A helical minibinder against an MPN domain from Bdellovibrionales

A histidine, whose ring can both accept hydrogen bonds and lie against hydrocarbon, stood on a helix at the binding site of this MPN domain-containing protein from Bdellovibrionales. An isoleucine and a leucine followed it, and a loop rich in serine and proline preceded it. All structures and outcomes described here came from computational prediction, and none was measured at the bench.

Target sequence: MKNLSSPDSIYHHLLPHVSFEQEEFWVLAMTSHLDLIQQKCLFRGTVDHCLIHPRDIFRYALSVNATGIVLVHTHPSGLSTPSHEDILVTKDLVAAAKLMKIPIWDHIIFTSADYFSFKKKHLL

Starting binder sequence: SELERAYRRLRAMLARGIRRLQRRYARAGFRDREVRRQLNALTREYRILEDARRNSGPEELREKIRLAMIIAEDVIERARAGAAAAGVPYD

A model of the two together, with the target as the first chain:
């Protein structure tokens, strides 16, 4: 299993698997030791954030016995700075994660050149 | 009021950031894609802010200011870093 304990390690690991032709939303299911159990692209396409629903994220996390998860989505625009919607959705997902007791350890926005980590920016 | 002060502070920060990025973009001959993205992001935040100022109640305006501040600070931080890396003044 890969140990993915930092935003840099997550970025380097997942970057070969993502596409920047469309917005993608990924879940990385993790052990308590930050080892990767499994990863999945849950959503792909030019979609409104209303399509990101906690039930889909936690159904996946539960199915693979995740202790915690990392969320990743891509910005085809090339700017990793979050949108208004990204910040609001992240807040809602964190609240849901608290009730489910499956923590979201980070939410990371990827571009082909850099990333934004909600955890590093104290937004999570 | 605190809300009006927050609004004016954010608007001033956005306007200043936009002017600086416009100058940098022009100096780069309008060919710097990263600067263009940063300029577009601050311009969008400015438009969102002004729309909220005209069309939103106090609570919605407060939330829009909070979100825009997070976004603007990150874009400006990146713009400063980019200027430093290119050996040019941010101003």
């Amino acid at each position: 299993m890969k140990n993915l304990s930092s935003p840099d390690s997550i970025y380097h690991h997942l970057l070969p698997h993502v596409s920047f032709e469309q917005e993608e939303f990924w879940v990385l299911a993790m052990t308590s030791h930050l080892d990767l159990i499994q990863q999945k692209c849950l959503f792909r396409g030019t979609v409104d954030h209303c399509l990101i629903h906690p039930r889909d994220i936690f159904r996946y996390a539960l199915s693979v016995n995740a202790t915690g998860i990392v969320l990743v989505h891509t910005h085809p625009s090339g700017l990793s700075t979050p949108s208004h919607e990204d910040i609001l959705v992240t807040k809602d997902l964190v609240a849901a994660a608290k009730l489910m007791k499956i923590p979201i350890w980070d939410h990371i926005i990827f571009t082909s050149a850099d990333y934004f980590s909600f955890k590093k920016k104290h937004l999570l | 009021s605190e809300l009006e002060r927050a609004y004016r502070r954010l608007r001033a920060m956005l306007a200043r950031g936009i002017r600086r990025l416009q100058r940098r973009y022009a100096r780069a001959g309008f060919r710097d894609r990263e600067v263009r993205r940063q300029l577009n992001a601050l311009t969008r935040e400015y438009r969102i802010l002004e729309d909220a100022r005209r069309n939103s109640g106090p609570e919605e305006l407060r939330e829009k200011i909070r979100l825009a501040m997070i976004i603007a600070e990150d874009v400006i931080e990146r713009a400063r870093a980019g200027a430093a890396a290119a050996g040019v003044p941010y101003d």

The 91-residue binder met the target with its second and third helices. Each mutant was made from, and compared with, the best design so far, called the reference. Replacements were always in the binder.

Mutant 1. Replacing I to V at position 48 and I to K at position 70 was predicted to be very damaging. Binder I48, on helix 2, had rested against target H84, and I70, on helix 3, against target I87 and L123. The mutant had no reliable pose. A shortened side chain or a charge on a nonpolar patch could each have been responsible.

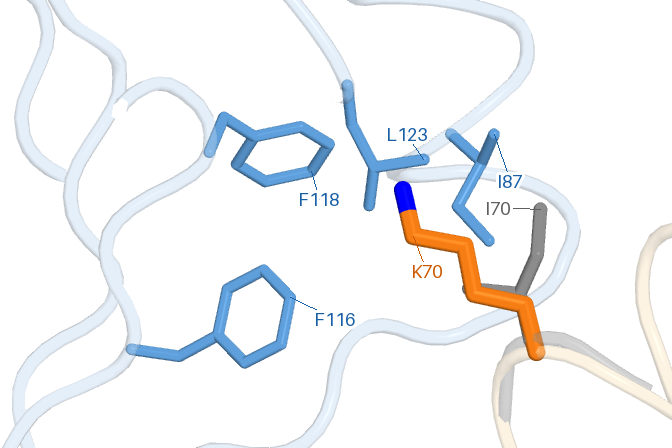
I to K at position 70, overlaid on the earlier pose near target I87, F116, F118 and L123, with the old side chain gray, the new one orange and target residues blue. In every panel, a dashed line is a polar contact in that particular model; the text follows the consensus of the predictions, so the two can differ.

Mutant 2. With R to Y at position 78, on helix 3, the binder underperformed badly in silico. The arginine had formed a salt bridge with target D114 and hydrogen bonds to S80 and the Y115 backbone. Tyrosine kept the hydrogen bonds but merely leaned against D114, and binder I70 left target I87. A rigid ring may have fitted this polar corner poorly.

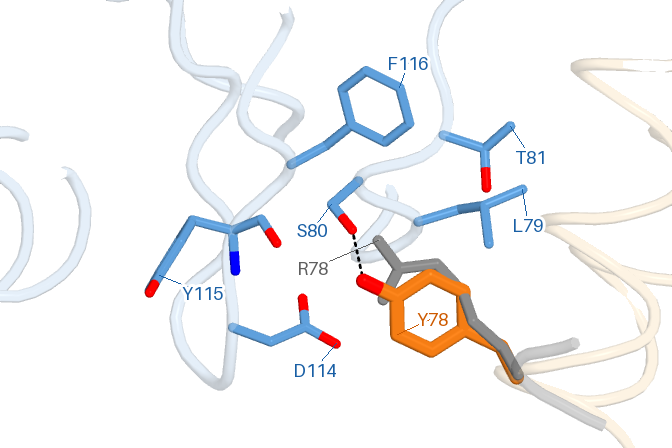
R to Y at position 78, with target S80, D114 and Y115.

Mutant 3. E to Y at position 77, together with R to F at position 78, was expected to give a much weaker binder. These helix 3 neighbors had formed salt bridges with target K121 and D114, respectively. With both charges exchanged for rings, no dependable pose emerged, and the cost could not be divided between them.

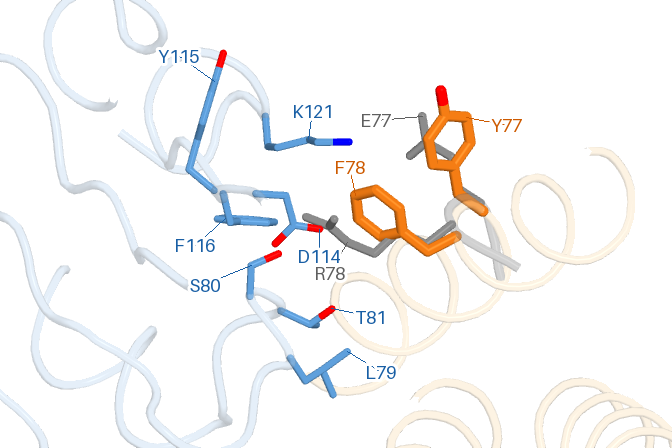
E to Y at position 77 and R to F at position 78, with target S80, D114 and K121.

Mutant 4. The replacement I to A at position 71 was predicted to be severely harmful. From helix 3, the isoleucine had reached target T81, S83, H84 and I87, spanning the junction of loop and helix. The alanine mutant could not be placed with confidence, probably because a methyl group left that central space unfilled.

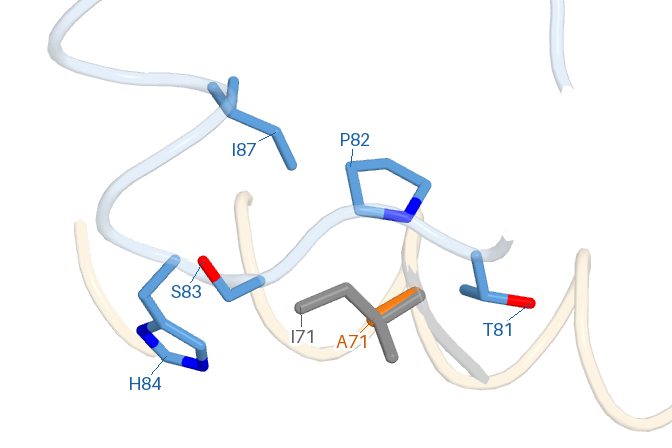
I to A at position 71, overlaid on the earlier pose near target T81, S83, H84 and I87.

Mutant 5. D to I at position 74, on helix 3, underperformed in silico. The aspartate had lain against target T81 and F116, hydrogen bonding to T81 and pairing with K121. Isoleucine kept the nonpolar contacts and added P82, but could form neither polar link, and binder I71 lost touch with T81. The extra hydrocarbon apparently did not repay those losses.

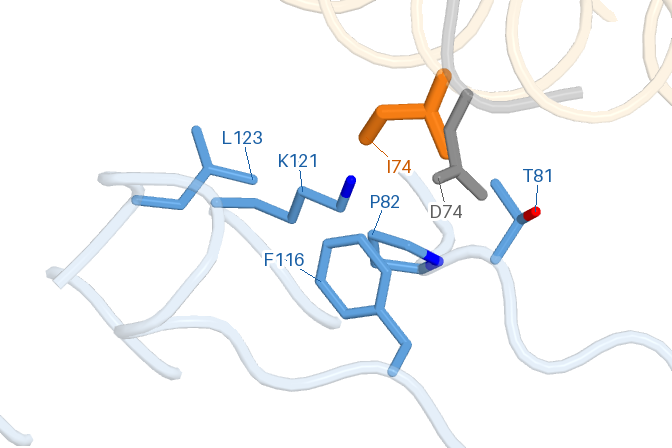
D to I at position 74, with target T81, P82, F116 and K121.

Mutant 6. The pair E to Y at position 45 and K to L at position 64 was predicted to be highly damaging. Binder E45, on helix 2, had hydrogen bonded to target H84, which K64, on helix 3, only grazed. The mutant's placement was uncertain. Loss of the glutamate's bond was a plausible cause, although the leucine could have contributed.

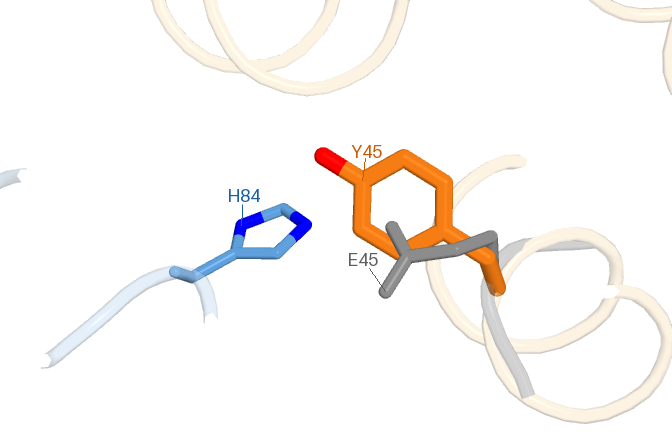
E to Y at position 45, overlaid on the earlier pose near target H84.

Mutant 7. With R to L at position 37, on helix 2, the binder outperformed the reference in silico. The arginine had touched target G78 and hydrogen bonded to the backbone of S77. Leucine kept the G78 contact, while binder R33 took over the bond to S77. Glycine leaves its backbone exposed, and a compact nonpolar side chain may have covered it well. This mutant became the reference.

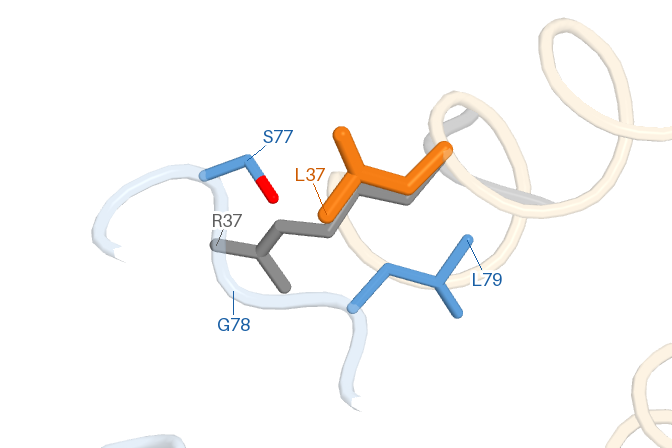
R to L at position 37, with target S77, G78 and L79.

Mutant 8. A far weaker binder was expected from L to I at position 67 combined with V to P at position 75, both on helix 3. Binder L67 had covered target H84, I87 and L88, and V75 had met T81. Their successors only skimmed the surface. The pose shifted, giving new contacts with target F116, K121 and H122 but releasing S77 and G78. Proline disrupts helices and isoleucine branches closer to the backbone than leucine, so either could have disturbed the fit.

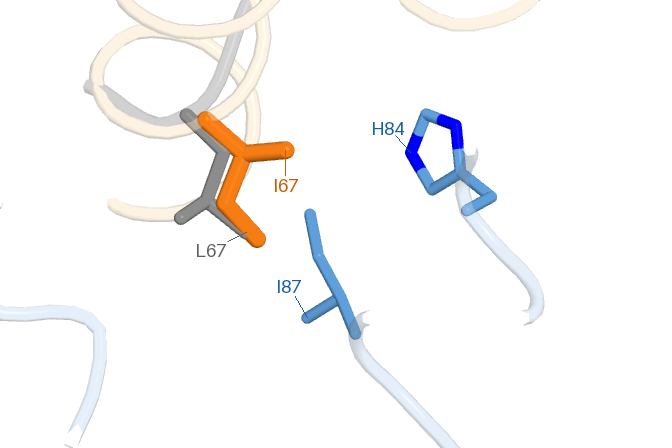
L to I at position 67, with the old binder laid onto the new pose near target H84 and I87.

Mutant 9. On its own, E to A at position 45 was predicted to be very harmful. Alanine could not supply the hydrogen bond from helix 2 to target H84, and no trustworthy pose was found. This single replacement suggested that the glutamate helped to anchor the binder on the histidine.

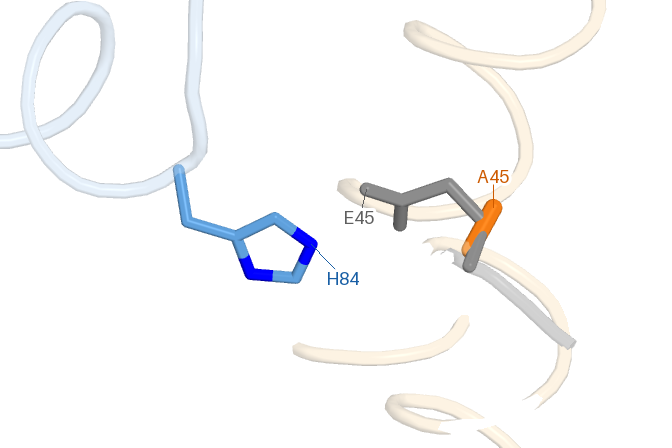
E to A at position 45, overlaid on the earlier pose near target H84.

Mutant 10. A to Y at position 41 and I to A at position 48, both on helix 2, together underperformed by a wide margin in silico. Where binder A41 had just brushed target L79, tyrosine lay against L79 and T81 and hydrogen bonded to the T81 backbone. However, A48 no longer held target H84, and binder L67 and I70 lost H84 and I87, respectively. Gains at the loop seemed to have come with a looser grip on the target helix.

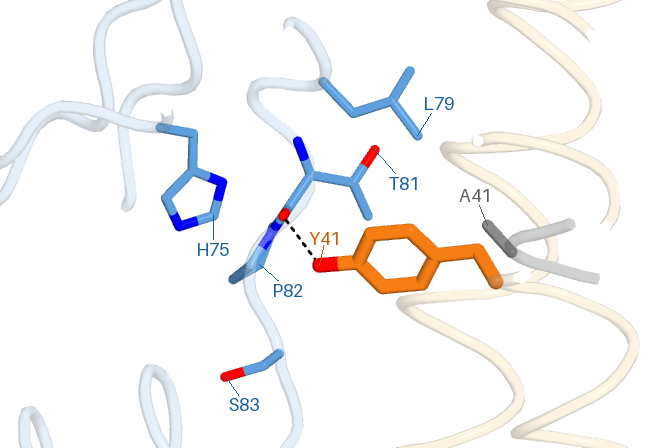
A to Y at position 41, with target L79, T81 and P82.

Mutant 11. R to H at position 66, with D to F at position 74, was predicted to be strongly damaging. On helix 3, binder R66 had sat near the like charge of target K91, whereas histidine made no lasting contact. Phenylalanine touched target T81, F116 and K121 without the aspartate's polar bonds, and binder L37 and I70 lost target G78 and I87. Any relief of repulsion was presumably outweighed.

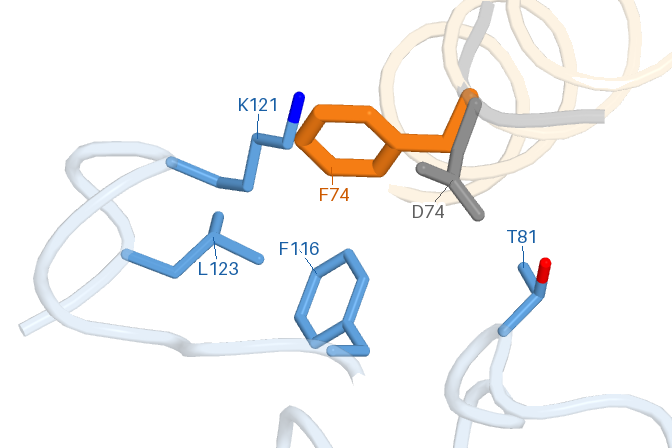
D to F at position 74, with target T81, F116 and K121.

Mutant 12. The replacement R to W at position 78 was expected to make a much weaker binder. Tryptophan settled against target L79 and gave up the arginine's links to S80, D114 and Y115. As with tyrosine, a bulky ring appeared ill suited to this part of helix 3.

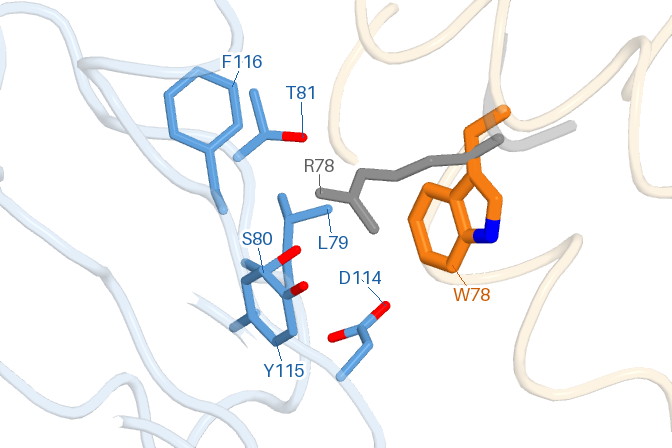
R to W at position 78, with target L79, S80, D114 and Y115.

Mutant 13. A to S at position 68, with R to K at position 78, was predicted to be advantageous. On helix 3, binder A68 had only grazed target H84, and serine now hydrogen bonded to it. Lysine kept the bond to target S80 but lost those to D114 and Y115, so the salt bridge was dispensable in this setting. The new bond to H84 may have supplied the gain, but neither replacement was tried alone. Both were carried into the new reference.

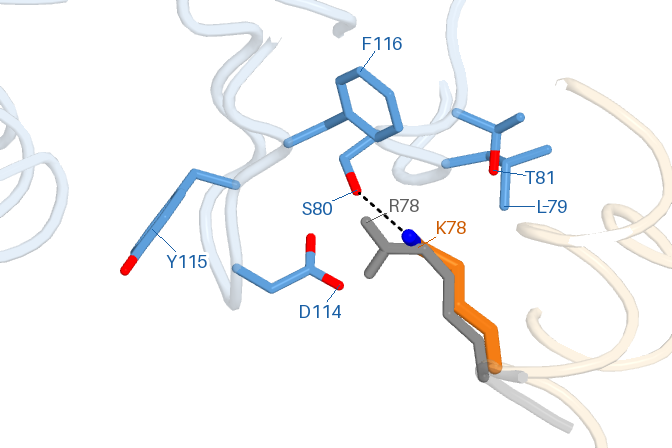
R to K at position 78, with target S80, D114 and Y115.

Mutant 14. Combining E to Q at position 45 with K to W at position 78 underperformed heavily in silico. The original residues had hydrogen bonded to target H84 and S80, respectively, and the mutant lacked a credible pose. Since tryptophan had already fared poorly at 78, the result could not show whether glutamine might stand in for glutamate.

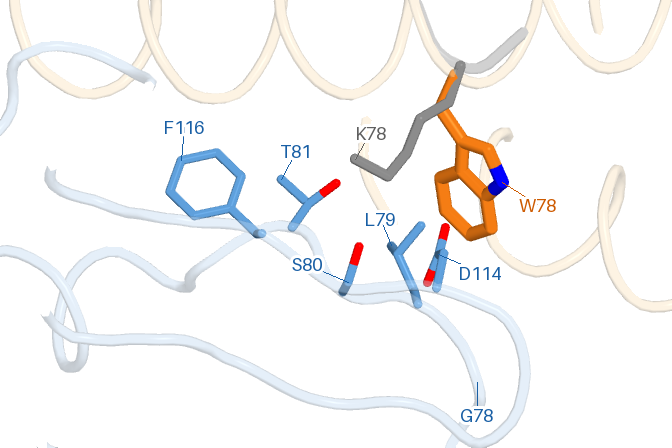
K to W at position 78, overlaid on the earlier pose near target L79, S80 and D114.

Mutant 15. D to Q at position 74 was predicted to be very harmful. Glutamine touched target F116 and K121 but lost the salt bridge and the bond to T81. Binder I71 also left target T81 and P82, both of which it touched in this reference, although binder K78 gained a salt bridge to D114. Polarity alone seemed insufficient, and the aspartate's charge, short reach or both probably mattered.

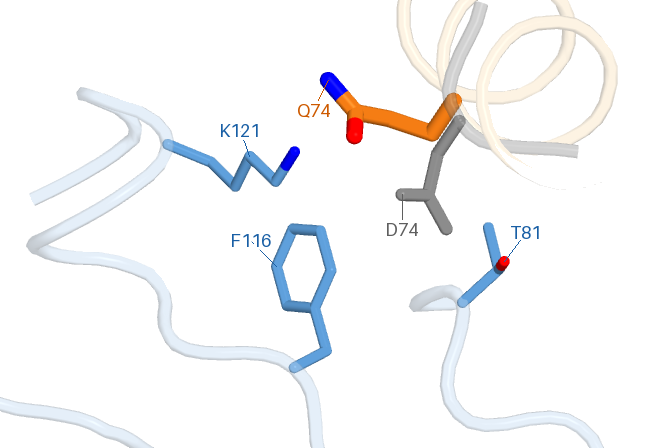
D to Q at position 74, with target T81, F116 and K121.

Mutant 16. R to Q at position 33 and I to F at position 70 were together predicted to be tolerated, with essentially no change. On helix 2, glutamine only brushed target S77, whose backbone the arginine had bonded. Phenylalanine kept target L123 but not I87, while binder I71 and K78 lost target P82 and S80. The contacts did not explain why these losses cost so little. The reference was retained.

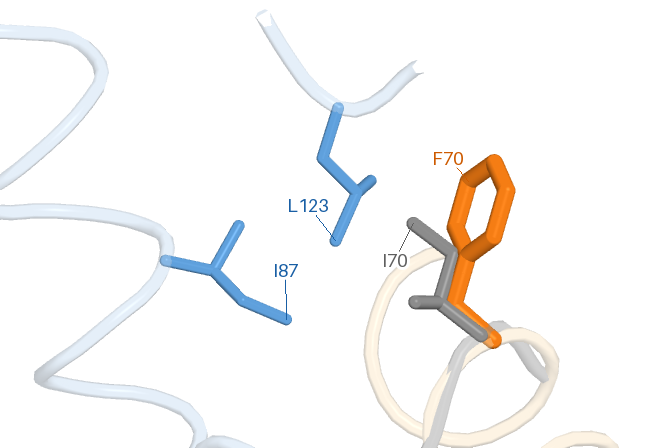
I to F at position 70, with target I87 and L123.

Mutant 17. With V to S at position 75, on helix 3, a far weaker binder was expected. Valine had rested against target T81, which serine hardly reached. Binder L37, I70 and I71 also lost target G78, I87 and P82, respectively. The valine's methyl groups may have steadied the interface well beyond their own contact.

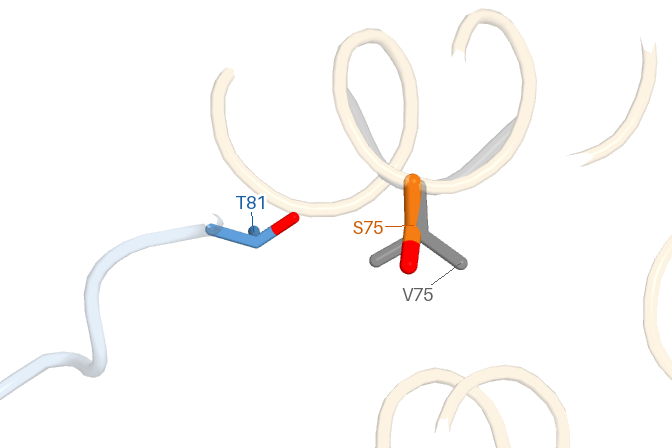
V to S at position 75, with target T81.

Mutant 18. I to N at position 71 was predicted to be severely damaging. Asparagine stayed against target T81 and hydrogen bonded to the P82 backbone, but abandoned S83, H84 and I87. Binder L67 and I70 lost target L88 and I87. New polar links from binder K78 to target D114 and Y115 apparently could not make up for the missing nonpolar contact.

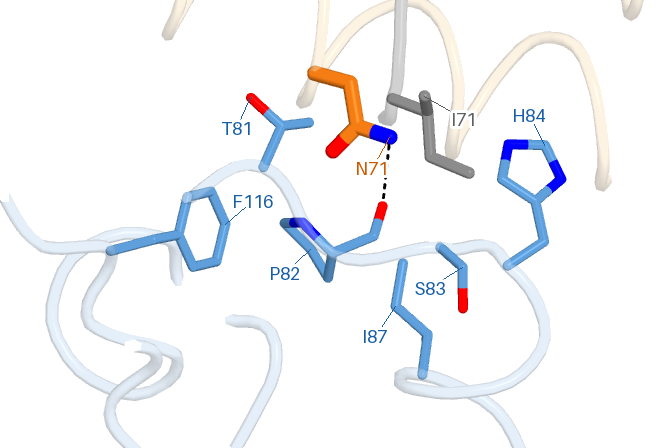
I to N at position 71, with target T81, P82, H84 and I87.

Mutant 19. I to L at position 71 underperformed the reference in silico. Leucine kept target T81, P82, H84 and I87 but missed S83, while binder L67 lost target H84 and L88, and L37 lost G78. Binder R33 gained side-chain packing against target S77, and binder E63 paired with K91. The two isomers differ only in branching, so shape probably counted here as well as hydrophobicity.

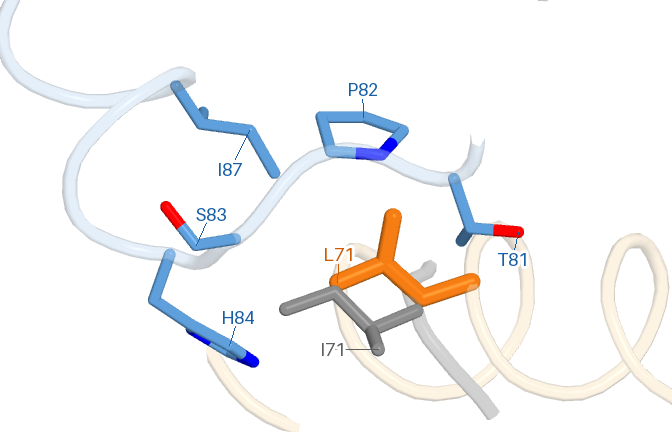
I to L at position 71, with target T81, P82, S83, H84 and I87.

The best design was mutant 13, which carried R to L at position 37, A to S at position 68 and R to K at position 78. It greatly outperformed the starting binder in silico, and its interface was predicted with confidence.

Final binder sequence: SELERAYRRLRAMLARGIRRLQRRYARAGFRDREVRLQLNALTREYRILEDARRNSGPEELREKIRLSMIIAEDVIEKARAGAAAAGVPYD

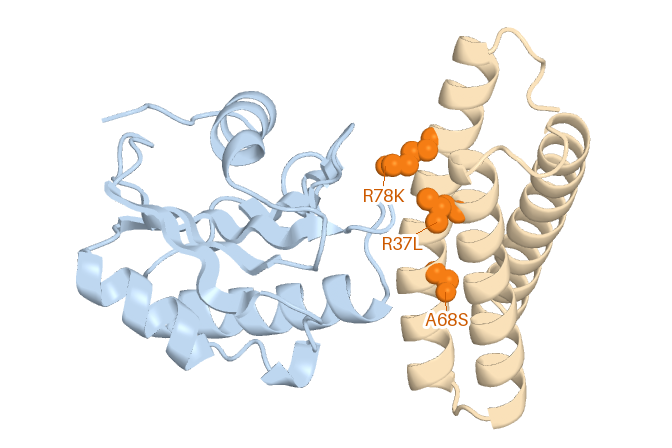
The final complex, with the target pale blue, the binder pale orange and the side chains that differ from the start as orange spheres.

The predictions favored a binder that surrounded target H84 with both polar and nonpolar partners: E45 and S68 for hydrogen bonds, and I48, L67 and I71 for close packing. Of these, E45 and I71 had the support of single replacements, whereas the others were changed only in pairs. Along the target loop, the predictions favored valine at 75 against T81, leucine at 37 over G78, and a short acidic residue at 74 linking T81 and K121. Position 78 did best with a flexible basic side chain reaching target S80, and position 70 accepted isoleucine or, in one paired mutant, phenylalanine beside target L123.

The predictions disfavored aromatic rings at 78, uncharged residues at 74, alanine at 45, serine at 75, and smaller, polar or differently branched side chains at 71. New contacts at the edges generally did not compensate for a looser fit around target T81, H84 and I87.